Q: What surface does this antibody Fv cover on the DUF2513 domain-containing protein from Dialister invisus?

Target: MKRDLDLLRNMLLKIEKLNSANTQITKESFSDLNSDIDLIYYHLQLLNDAGFIESSDISWKLSSNMLVKRLTFSGCEYLDLVRNQGIWENTKSKLIKIGGSASISIIKEVAESVVREGLKTFT

Starting Fv: VH: EVQLVESGGGVVQPGGSLRLSCAVSGFTVSSDDMHWVRQAPGKGLDWVSLIEDDGGEKYYADSVKGRFTISRDSSKNSLYLQMNSLRTEDTALYYCAKMKMRTKDYQQELDNIWGQGTMVTVSS VL: DIQMTQSPSSLSASVGDRVTITCRASQSIRNKLNWYQQKPGKAPKLLIYVALLRASGVPSRFSGSGSGTDFTLTISSLQPEDFATYYCQQLYDYPYTFGPGTKVDIK

Structure prediction before any mutation:
Amino acid sequence: MKRDLDLLRNMLLKIEKLNSANTQITKESFSDLNSDIDLIYYHLQLLNDAGFIESSDISWKLSSNMLVKRLTFSGCEYLDLVRNQGIWENTKSKLIKIGGSASISIIKEVAESVVREGLKTFT
Amino acid sequence: EVQLVESGGGVVQPGGSLRLSCAVSGFTVSSDDMHWVRQAPGKGLDWVSLIEDDGGEKYYADSVKGRFTISRDSSKNSLYLQMNSLRTEDTALYYCAKMKMRTKDYQQELDNIWGQGTMVTVSS
Amino acid sequence: DIQMTQSPSSLSASVGDRVTITCRASQSIRNKLNWYQQKPGKAPKLLIYVALLRASGVPSRFSGSGSGTDFTLTISSLQPEDFATYYCQQLYDYPYTFGPGTKVDIK
């Protein structure tokens, strides 16, 4: 399965929105973002591997699943960089120009650069 | 509405046989894991047997293996427990229960419903 | 067979108290643990599955924790309807054994 940066961002936005009283966030919580439940689970694994979420295994029989407990500090910081649609589209555009694929750390640096350029024009 | 109704309990002498039934409504008996669980008077819960939803694999507690047989009949939408060579320690209230992992309203849910139980008394 | 133990076997508590019940498996069962509530004359009711998740309709004052061999059911503020016997059950390997139960009584 290929990593989808838009899906990762939209999943983080949904975790932030759903993180309220009594919500138990599992792979099923993201069915509106993509109908492929295996792809959703793969992206939950990616968010966990990146350190953006704290999670626990809740697999049942042969069905893999996880409980998302919270966004981590790193997850919140990443989401803050990429939540603005204009910044995110500009970040993706710059990533395409340097070869398309990038690590999360490179995506962060590019997004930070996009923000800094926006601040210069403000002055 | 999901309902499970056990029947077939009674009084029987040691070495005797009984067949318990669990009439199922609101779902198809073969679509869910189906369990038998018993509870001796004043005692805790004791798992007896399972027939799985997929493939119909059957499992038994060691204390009943070779004596009890779990089965289901989709035409009658019913679960059964055939109990042979009954012993006094088999005296208990016998529950049937369903268990199914499902998705409802974008949430994972383990659906677990029990019947009211049917009493089996093994005494001489 | 995987042996399940529970502690305490019984307790007395007042409405509003925080109640903690523990369950221990004789070997690792990962997270394959359910908690049930049973009131006298009634069938058991599922509270918690996979050690962590509340079943549908279970109040948020009930929570589960633990993995491996040691598990906890917590009632954050005991209510009058919570006086019952609580059972854990492992679903890691057949037979799917239950704990002996913990009776929670009003003080």
């Amino acid at each position: 399965m290929k990593r989808d940066l838009d899906l990762l961002r939209n999943m983080l936005l949904k975790i932030e929105k759903l993180n309220s009283a009594n919500t138990q966030i599992t792979k099923e919580s993201f069915s509106d973002l993509n109908s492929d439940i295996d792809l959703i689970y793969y992206h939950l694994q990616l968010l966990n591997d990146a350190g953006f979420i704290e999670s626990s295994d809740i697999s049942w029989k042969l069905s893999s699943n996880m409980l998302v407990k919270r966004l981590t500090f790193s997850g919140c910081e990443y989401l803050d960089l990429v939540r603005n649609q204009g910044i995110w589209e500009n970040t993706k555009s710059k990533l395409i120009k340097i070869g398309g694929s990038a690590s999360i750390s490179i995506i962060k640096e590019v997004a930070e650069s996009v923000v800094r350029e926006g601040l210069k024009t403000f002055t | 509405e999901v309902q499970l109704v056990e029947s077939g309990g009674g009084v029987v002498q040691p070495g005797g046989s009984l067949r318990l039934s669990c009439a199922v409504s609101g779902f198809t008996v073969s679509s869910d894991d189906m369990h038998w669980v018993r509870q001796a008077p004043g005692k805790g819960l004791d798992w007896v047997s399972l027939i799985e939803d997929d493939g119909g694999e059957k499992y038994y507690a060691d204390s009943v293996k070779g004596r009890f047989t779990i089965s289901r009949d989709s035409s009658k939408n019913s679960l059964y427990l055939q109990m042979n060579s009954l012993r006094t320690e088999d005296t208990a209230l016998y529950y049937c229960a369903k268990m199914k992992m499902r998705t409802k309203d974008y949430q994972q849910e383990l659906d677990n419903i029990w019947g009211q139980g049917t009493m089996v008394t093994v005494s001489s | 067979d995987i042996q399940m133990t529970q502690s305490p076997s019984s307790l007395s508590a007042s409405v509003g108290d925080r109640v903690t019940i523990t369950c221990r498996a004789s070997q690792s069962i990962r997270n394959k643990l359910n908690w049930y509530q049973q009131k006298p004359g009634k069938a058991p009711k599922l509270l918690i599955y996979v050690a962590l998740l509340r079943a549908s309709g279970v109040p948020s004052r009930f929570s589960g924790s633990g993995s491996g061999t040691d598990f906890t059911l917590t009632i954050s503020s005991l209510q009058p309807e919570d006086f019952a016997t609580y059972y854990c059950q492992q679903l890691y390997d057949y037979p799917y054994t239950f704990g002996p139960g913990t009776k929670v009584d009003i003080k």

A: It covers a strand carrying I58 and W60, the adjoining K61, nearby L67 and Q24, and a helical patch around E28 and S31. All structures and binding outcomes here are computed, not measured. HC and LC mark the antibody's heavy and light chain residues, unprefixed residues are the target's, and numbering is sequential along each chain. The baseline is the best design so far.

Q: Does HC Y106H with LC L53D retain, exceed or fall short of the starting design's binding?

A: It is predicted to fall short. Originally, HC Y106 in CDR-H3 rests against S31, and LC L53 in CDR-L2 against Q24, I58 and L67. The candidate cannot be placed reliably, so its contacts are unknown. A charge beside I58 and L67 is plausibly costly, but either mutation could be responsible.

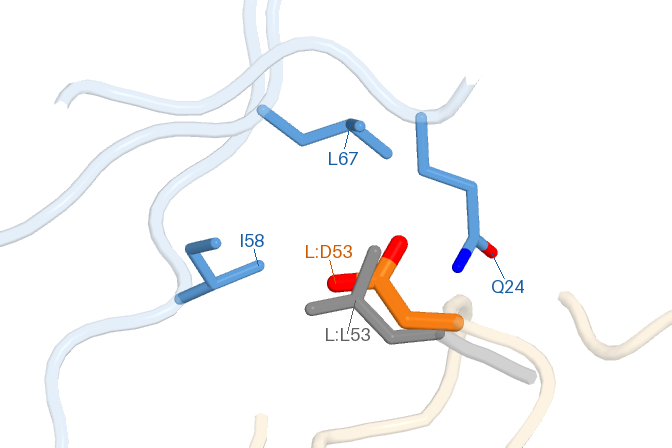
LC L53D overlaid on the earlier pose, with the old side chain gray, the new one orange, and target Q24, I58 and L67 blue. Here and below, any dashes link polar atoms that lie close in one sampled model; the description keeps to bonds found in a majority of the models.

Q: Is binding enhanced by HC D33E with HC L110V?

A: No, predicted binding is diminished. In the baseline, HC D33 in CDR-H1 forms a salt bridge with K61, and HC L110 in CDR-H3 lies against W60. Lengthening the acid or shortening the hydrophobic side chain may spoil the fit, though no dependable pose emerges to show it.

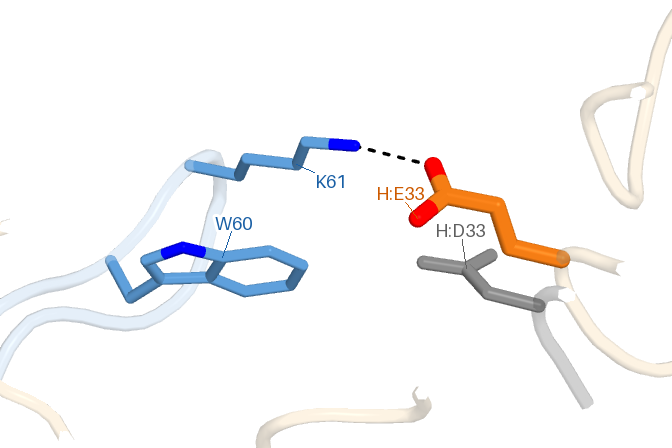
HC D33E with target W60 and K61.

Q: Is binding preserved with LC L53H and LC R54K?

A: No, it is predicted to drop. These CDR-L2 mutations replace the leucine touching Q24, I58 and L67, and the arginine whose backbone hydrogen-bonds to Q24. The new pose is uncertain. Both candidates with a more polar LC 53 lose ground, hinting at a hydrophobic preference, but neither isolates it.

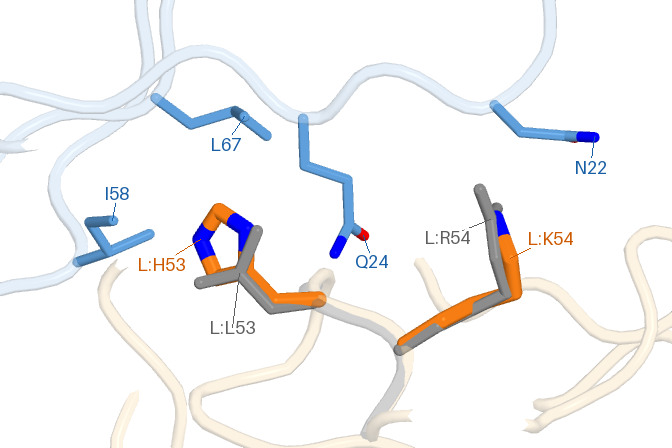
LC L53H and LC R54K overlaid on the earlier pose, with target N22, Q24, I58 and L67.

Q: Do HC Q108I and HC E109I make the antibody stickier?

A: No, it is modelled as about equally sticky, so the starting design remains the baseline. In CDR-H3, isoleucine at HC 108 keeps glutamine's contact with E28 and also reaches T26, while HC 109 has no stable contact before or after. The added packing brings no evident net benefit.

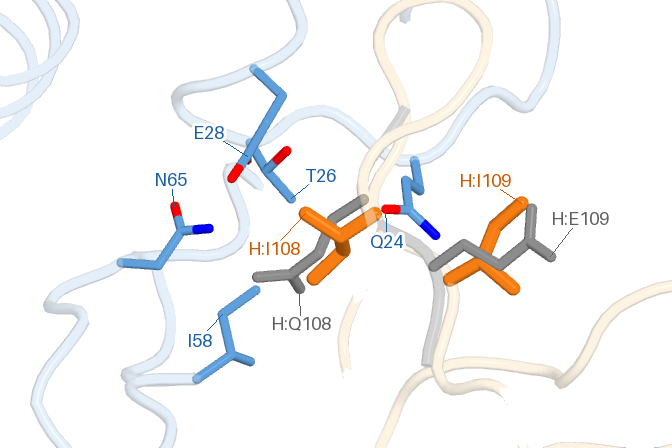
HC Q108I and HC E109I with target Q24, T26, E28, I58 and N65.

Q: If we introduce HC L110F, should we expect improvement?

A: No, expect no meaningful change, and the baseline stays. Phenylalanine sits against W60 as leucine does. LC L91 gains contact with that tryptophan while HC M99 loses it, so the larger ring seems merely to redistribute the packing.

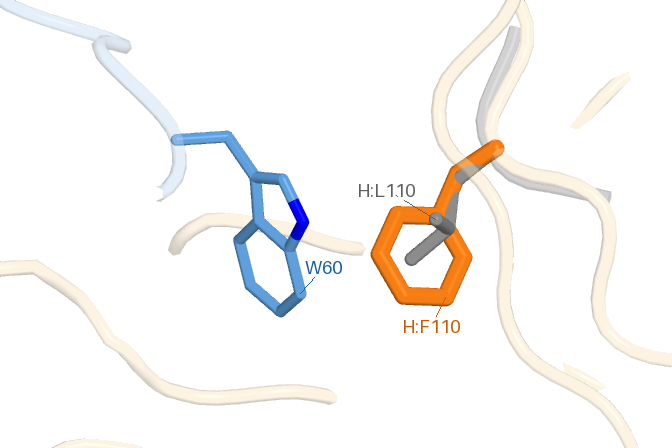
HC L110F with target W60.

Q: Does HC Y106Q with HC Q108L retain, exceed or fall short of baseline binding?

A: It far exceeds it in the prediction, and both mutations enter the baseline. Where tyrosine simply leans on S31, HC Q106 hydrogen-bonds to S31, D32 and the backbone of S29. An amide both donates and accepts hydrogen bonds, which likely suits this polar patch. HC L108 keeps the E28 contact and adds T26, so it may share the credit.

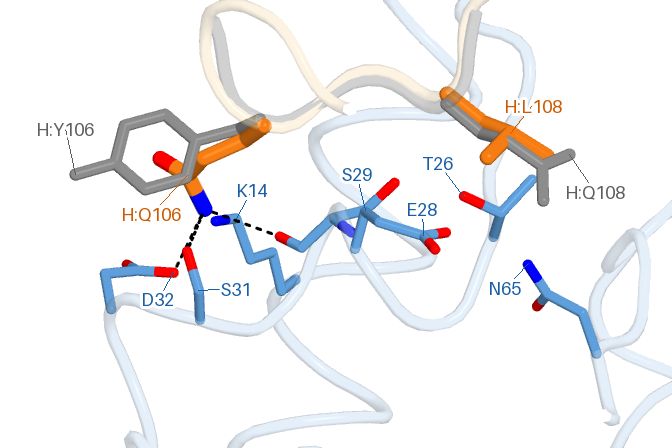
HC Y106Q and HC Q108L with target T26, E28, S29, S31 and D32.

Q: Is binding enhanced by HC Q106L with HC L108I?

A: No, computed binding is diminished. Leucine at HC 106 touches D32 but gives up glutamine's hydrogen bonds, while isoleucine at HC 108 still meets T26 and E28. The lost polar bonds are the likelier cause, although isoleucine's different branching could matter too.

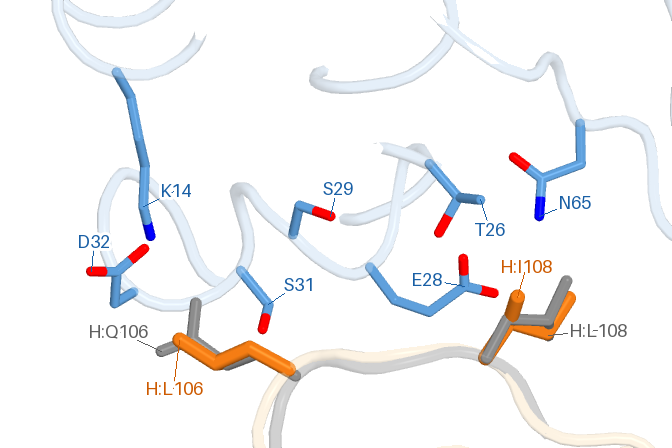
HC Q106L and HC L108I with target T26, E28, S29, S31 and D32.

Q: Is binding preserved with HC D33N and LC L52I?

A: No, a reduction is predicted. Neutral asparagine at HC 33 loses the K61 salt bridge and finds no lasting substitute. In CDR-L2, isoleucine at LC 52 keeps the L67 contact and adds I58. The missing charge pair plausibly outweighs that extra packing.

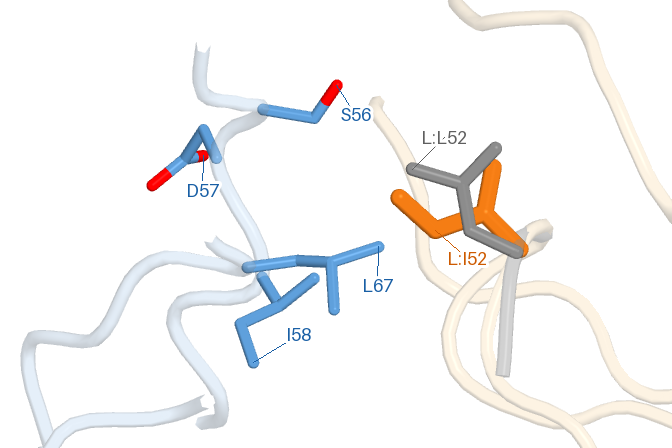
LC L52I with target S56, D57, I58 and L67.

Q: Do LC V50L and LC L52W make the antibody stickier?

A: No, it is modelled as far less sticky. In CDR-L2, LC 50 still meets I58 and W60, and tryptophan at LC 52 extends beyond L67 to S56 and K69, but the antibody shifts. HC L108 gains contacts with Q24 and I58, and LC K32 pairs with D57. Meanwhile, HC T103 leaves E28, and HC Q106 loses its bonds to S29 and S31. Extra bulk on one side may be levering CDR-H3 out of place on the other.

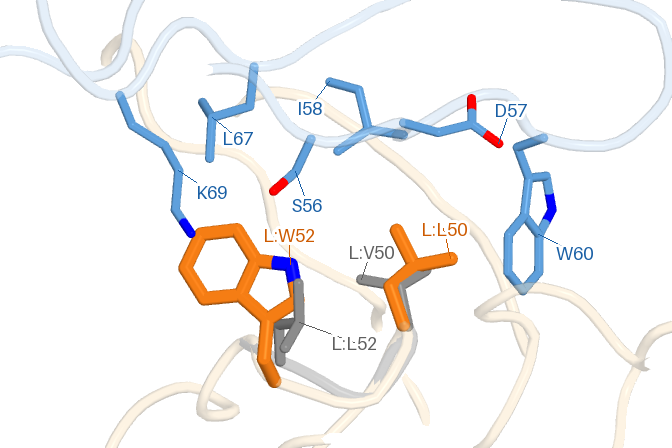
LC L52W and LC V50L with target S56, I58, W60, L67 and K69, the old binder overlaid on the new pose.

Q: If we introduce LC K32D, should we expect improvement?

A: Yes, improvement is expected, and the mutation joins the baseline. This CDR-L1 lysine hydrogen-bonds to the backbone of S59, whereas aspartate only grazes S59 and W60. LC L91 gains contact with W60, and HC L108 loses T26. These contacts do not readily explain the gain, though a negative charge may be more comfortable near K61.

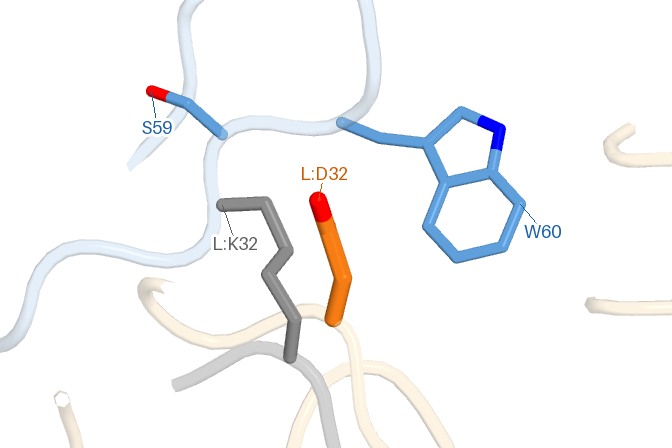
LC K32D with target S59 and W60.

Q: Does LC N31T with LC L91Q retain, exceed or fall short of baseline binding?

A: It is predicted to exceed it, and both mutations carry forward. In the baseline, LC N31 in CDR-L1 only brushes D57, I58 and S59. Threonine, offering a methyl and a hydroxyl, nestles against I58 and hydrogen-bonds to S59 and its backbone. LC Q91 in CDR-L3 keeps leucine's contact with W60.

LC R30 and LC D32 now bond to the backbone of K61, and LC D32 settles against W60. HC Q106 loses its S29 bond and LC R54 its packing against Q24. A closer fit along the strand probably outweighs those losses, though neither mutation can be credited alone.

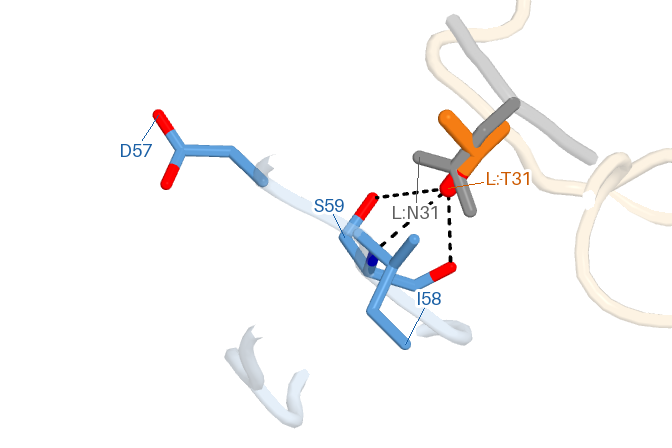
LC N31T with target D57, I58 and S59.

Q: Is binding enhanced by HC M99I with LC R54D?

A: No, predicted binding is greatly diminished. HC 99 in CDR-H3 loses only a glancing contact with W60, and LC 54 keeps its backbone bond to Q24. The contacts leave so large a drop unexplained. Charge reversal in CDR-L2 or a branched residue reshaping CDR-H3 might contribute.

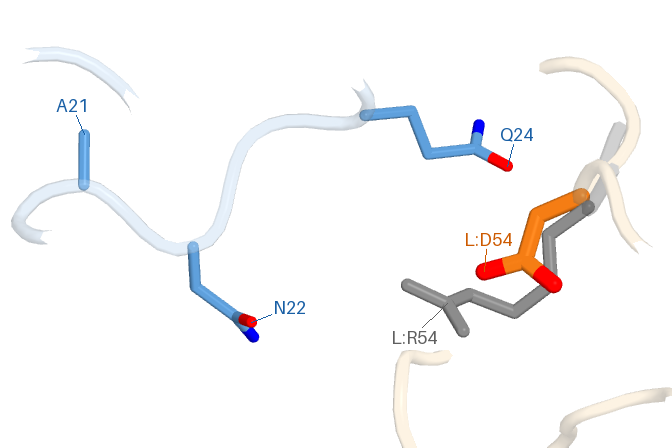
LC R54D with target A21, N22 and Q24.

Q: Is binding preserved with LC R30Q and LC R54L?

A: No, it is predicted to fall sharply. Glutamine at LC 30 in CDR-L1 loses the bond to the K61 backbone and just skims S59 and K61. LC L54 keeps the backbone bond to Q24. Elsewhere, HC Q106 loses its D32 bond and LC V50 leaves W60. Every candidate replacing LC R54 fares worse, so that side chain may matter, but each carries a second mutation.

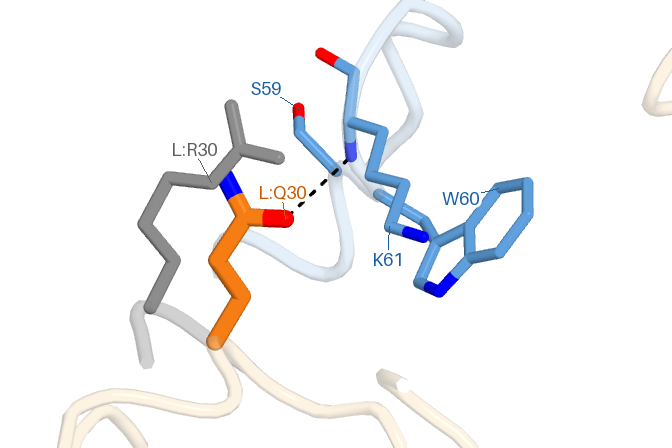
LC R30Q with target S59, W60 and K61.

Q: Do HC D33G and LC T31G make the antibody stickier?

A: No, it is modelled as less sticky. Neither glycine holds a contact, so the K61 salt bridge and threonine's grip on I58 and S59 disappear. LC D32 also lets go of W60 and K61, and LC N34 of W60. Both the missing side chains and glycine's flexibility could loosen the interface.

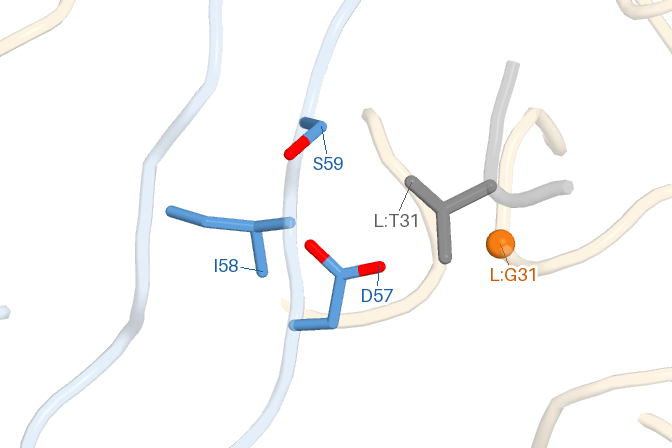
LC T31G with target D57, I58 and S59.

Q: Which design comes out best overall?

A: The one combining HC Y106Q, HC Q108L, LC N31T, LC K32D and LC L91Q. Its predicted binding is far better than the starting design's, with moderate confidence in the modelled interface.

Final Fv: VH: EVQLVESGGGVVQPGGSLRLSCAVSGFTVSSDDMHWVRQAPGKGLDWVSLIEDDGGEKYYADSVKGRFTISRDSSKNSLYLQMNSLRTEDTALYYCAKMKMRTKDQQLELDNIWGQGTMVTVSS VL: DIQMTQSPSSLSASVGDRVTITCRASQSIRTDLNWYQQKPGKAPKLLIYVALLRASGVPSRFSGSGSGTDFTLTISSLQPEDFATYYCQQQYDYPYTFGPGTKVDIK

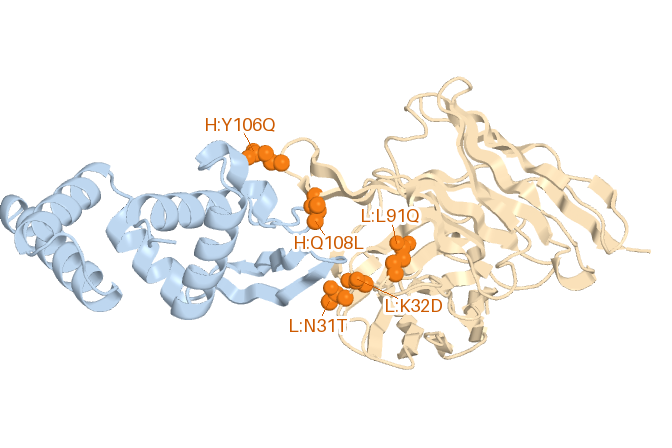
The final complex, with the target pale blue, the binder pale orange, and side chains that differ from the start as orange spheres.

Q: What does this target want from a binder?

A: The predictions favor a largely hydrophobic centre with well-matched polar edges. W60 is surrounded by HC M101, HC L110 and LC V50, along with the polar LC D32, LC N34 and LC Q91. Leucines at LC 52 and LC 53 cover I58 and L67, while HC T103 and HC L108 lie against E28.

At the edges, they favor aspartate at HC 33 for K61, and glutamine at HC 106, which in the final model bonds to K14, S31 and D32. Along the strand, they favor threonine at LC 31 and aspartate over lysine at LC 32, the only gain traced to a single mutation.

The cautions rest on paired mutations, so they are less certain. The predictions suggest keeping the arginines at LC 30 and LC 54, and avoiding a polar LC 53, added bulk at LC 50 and LC 52 together, a neutral HC 33, or side chains unable to hydrogen-bond at HC 106 and LC 31.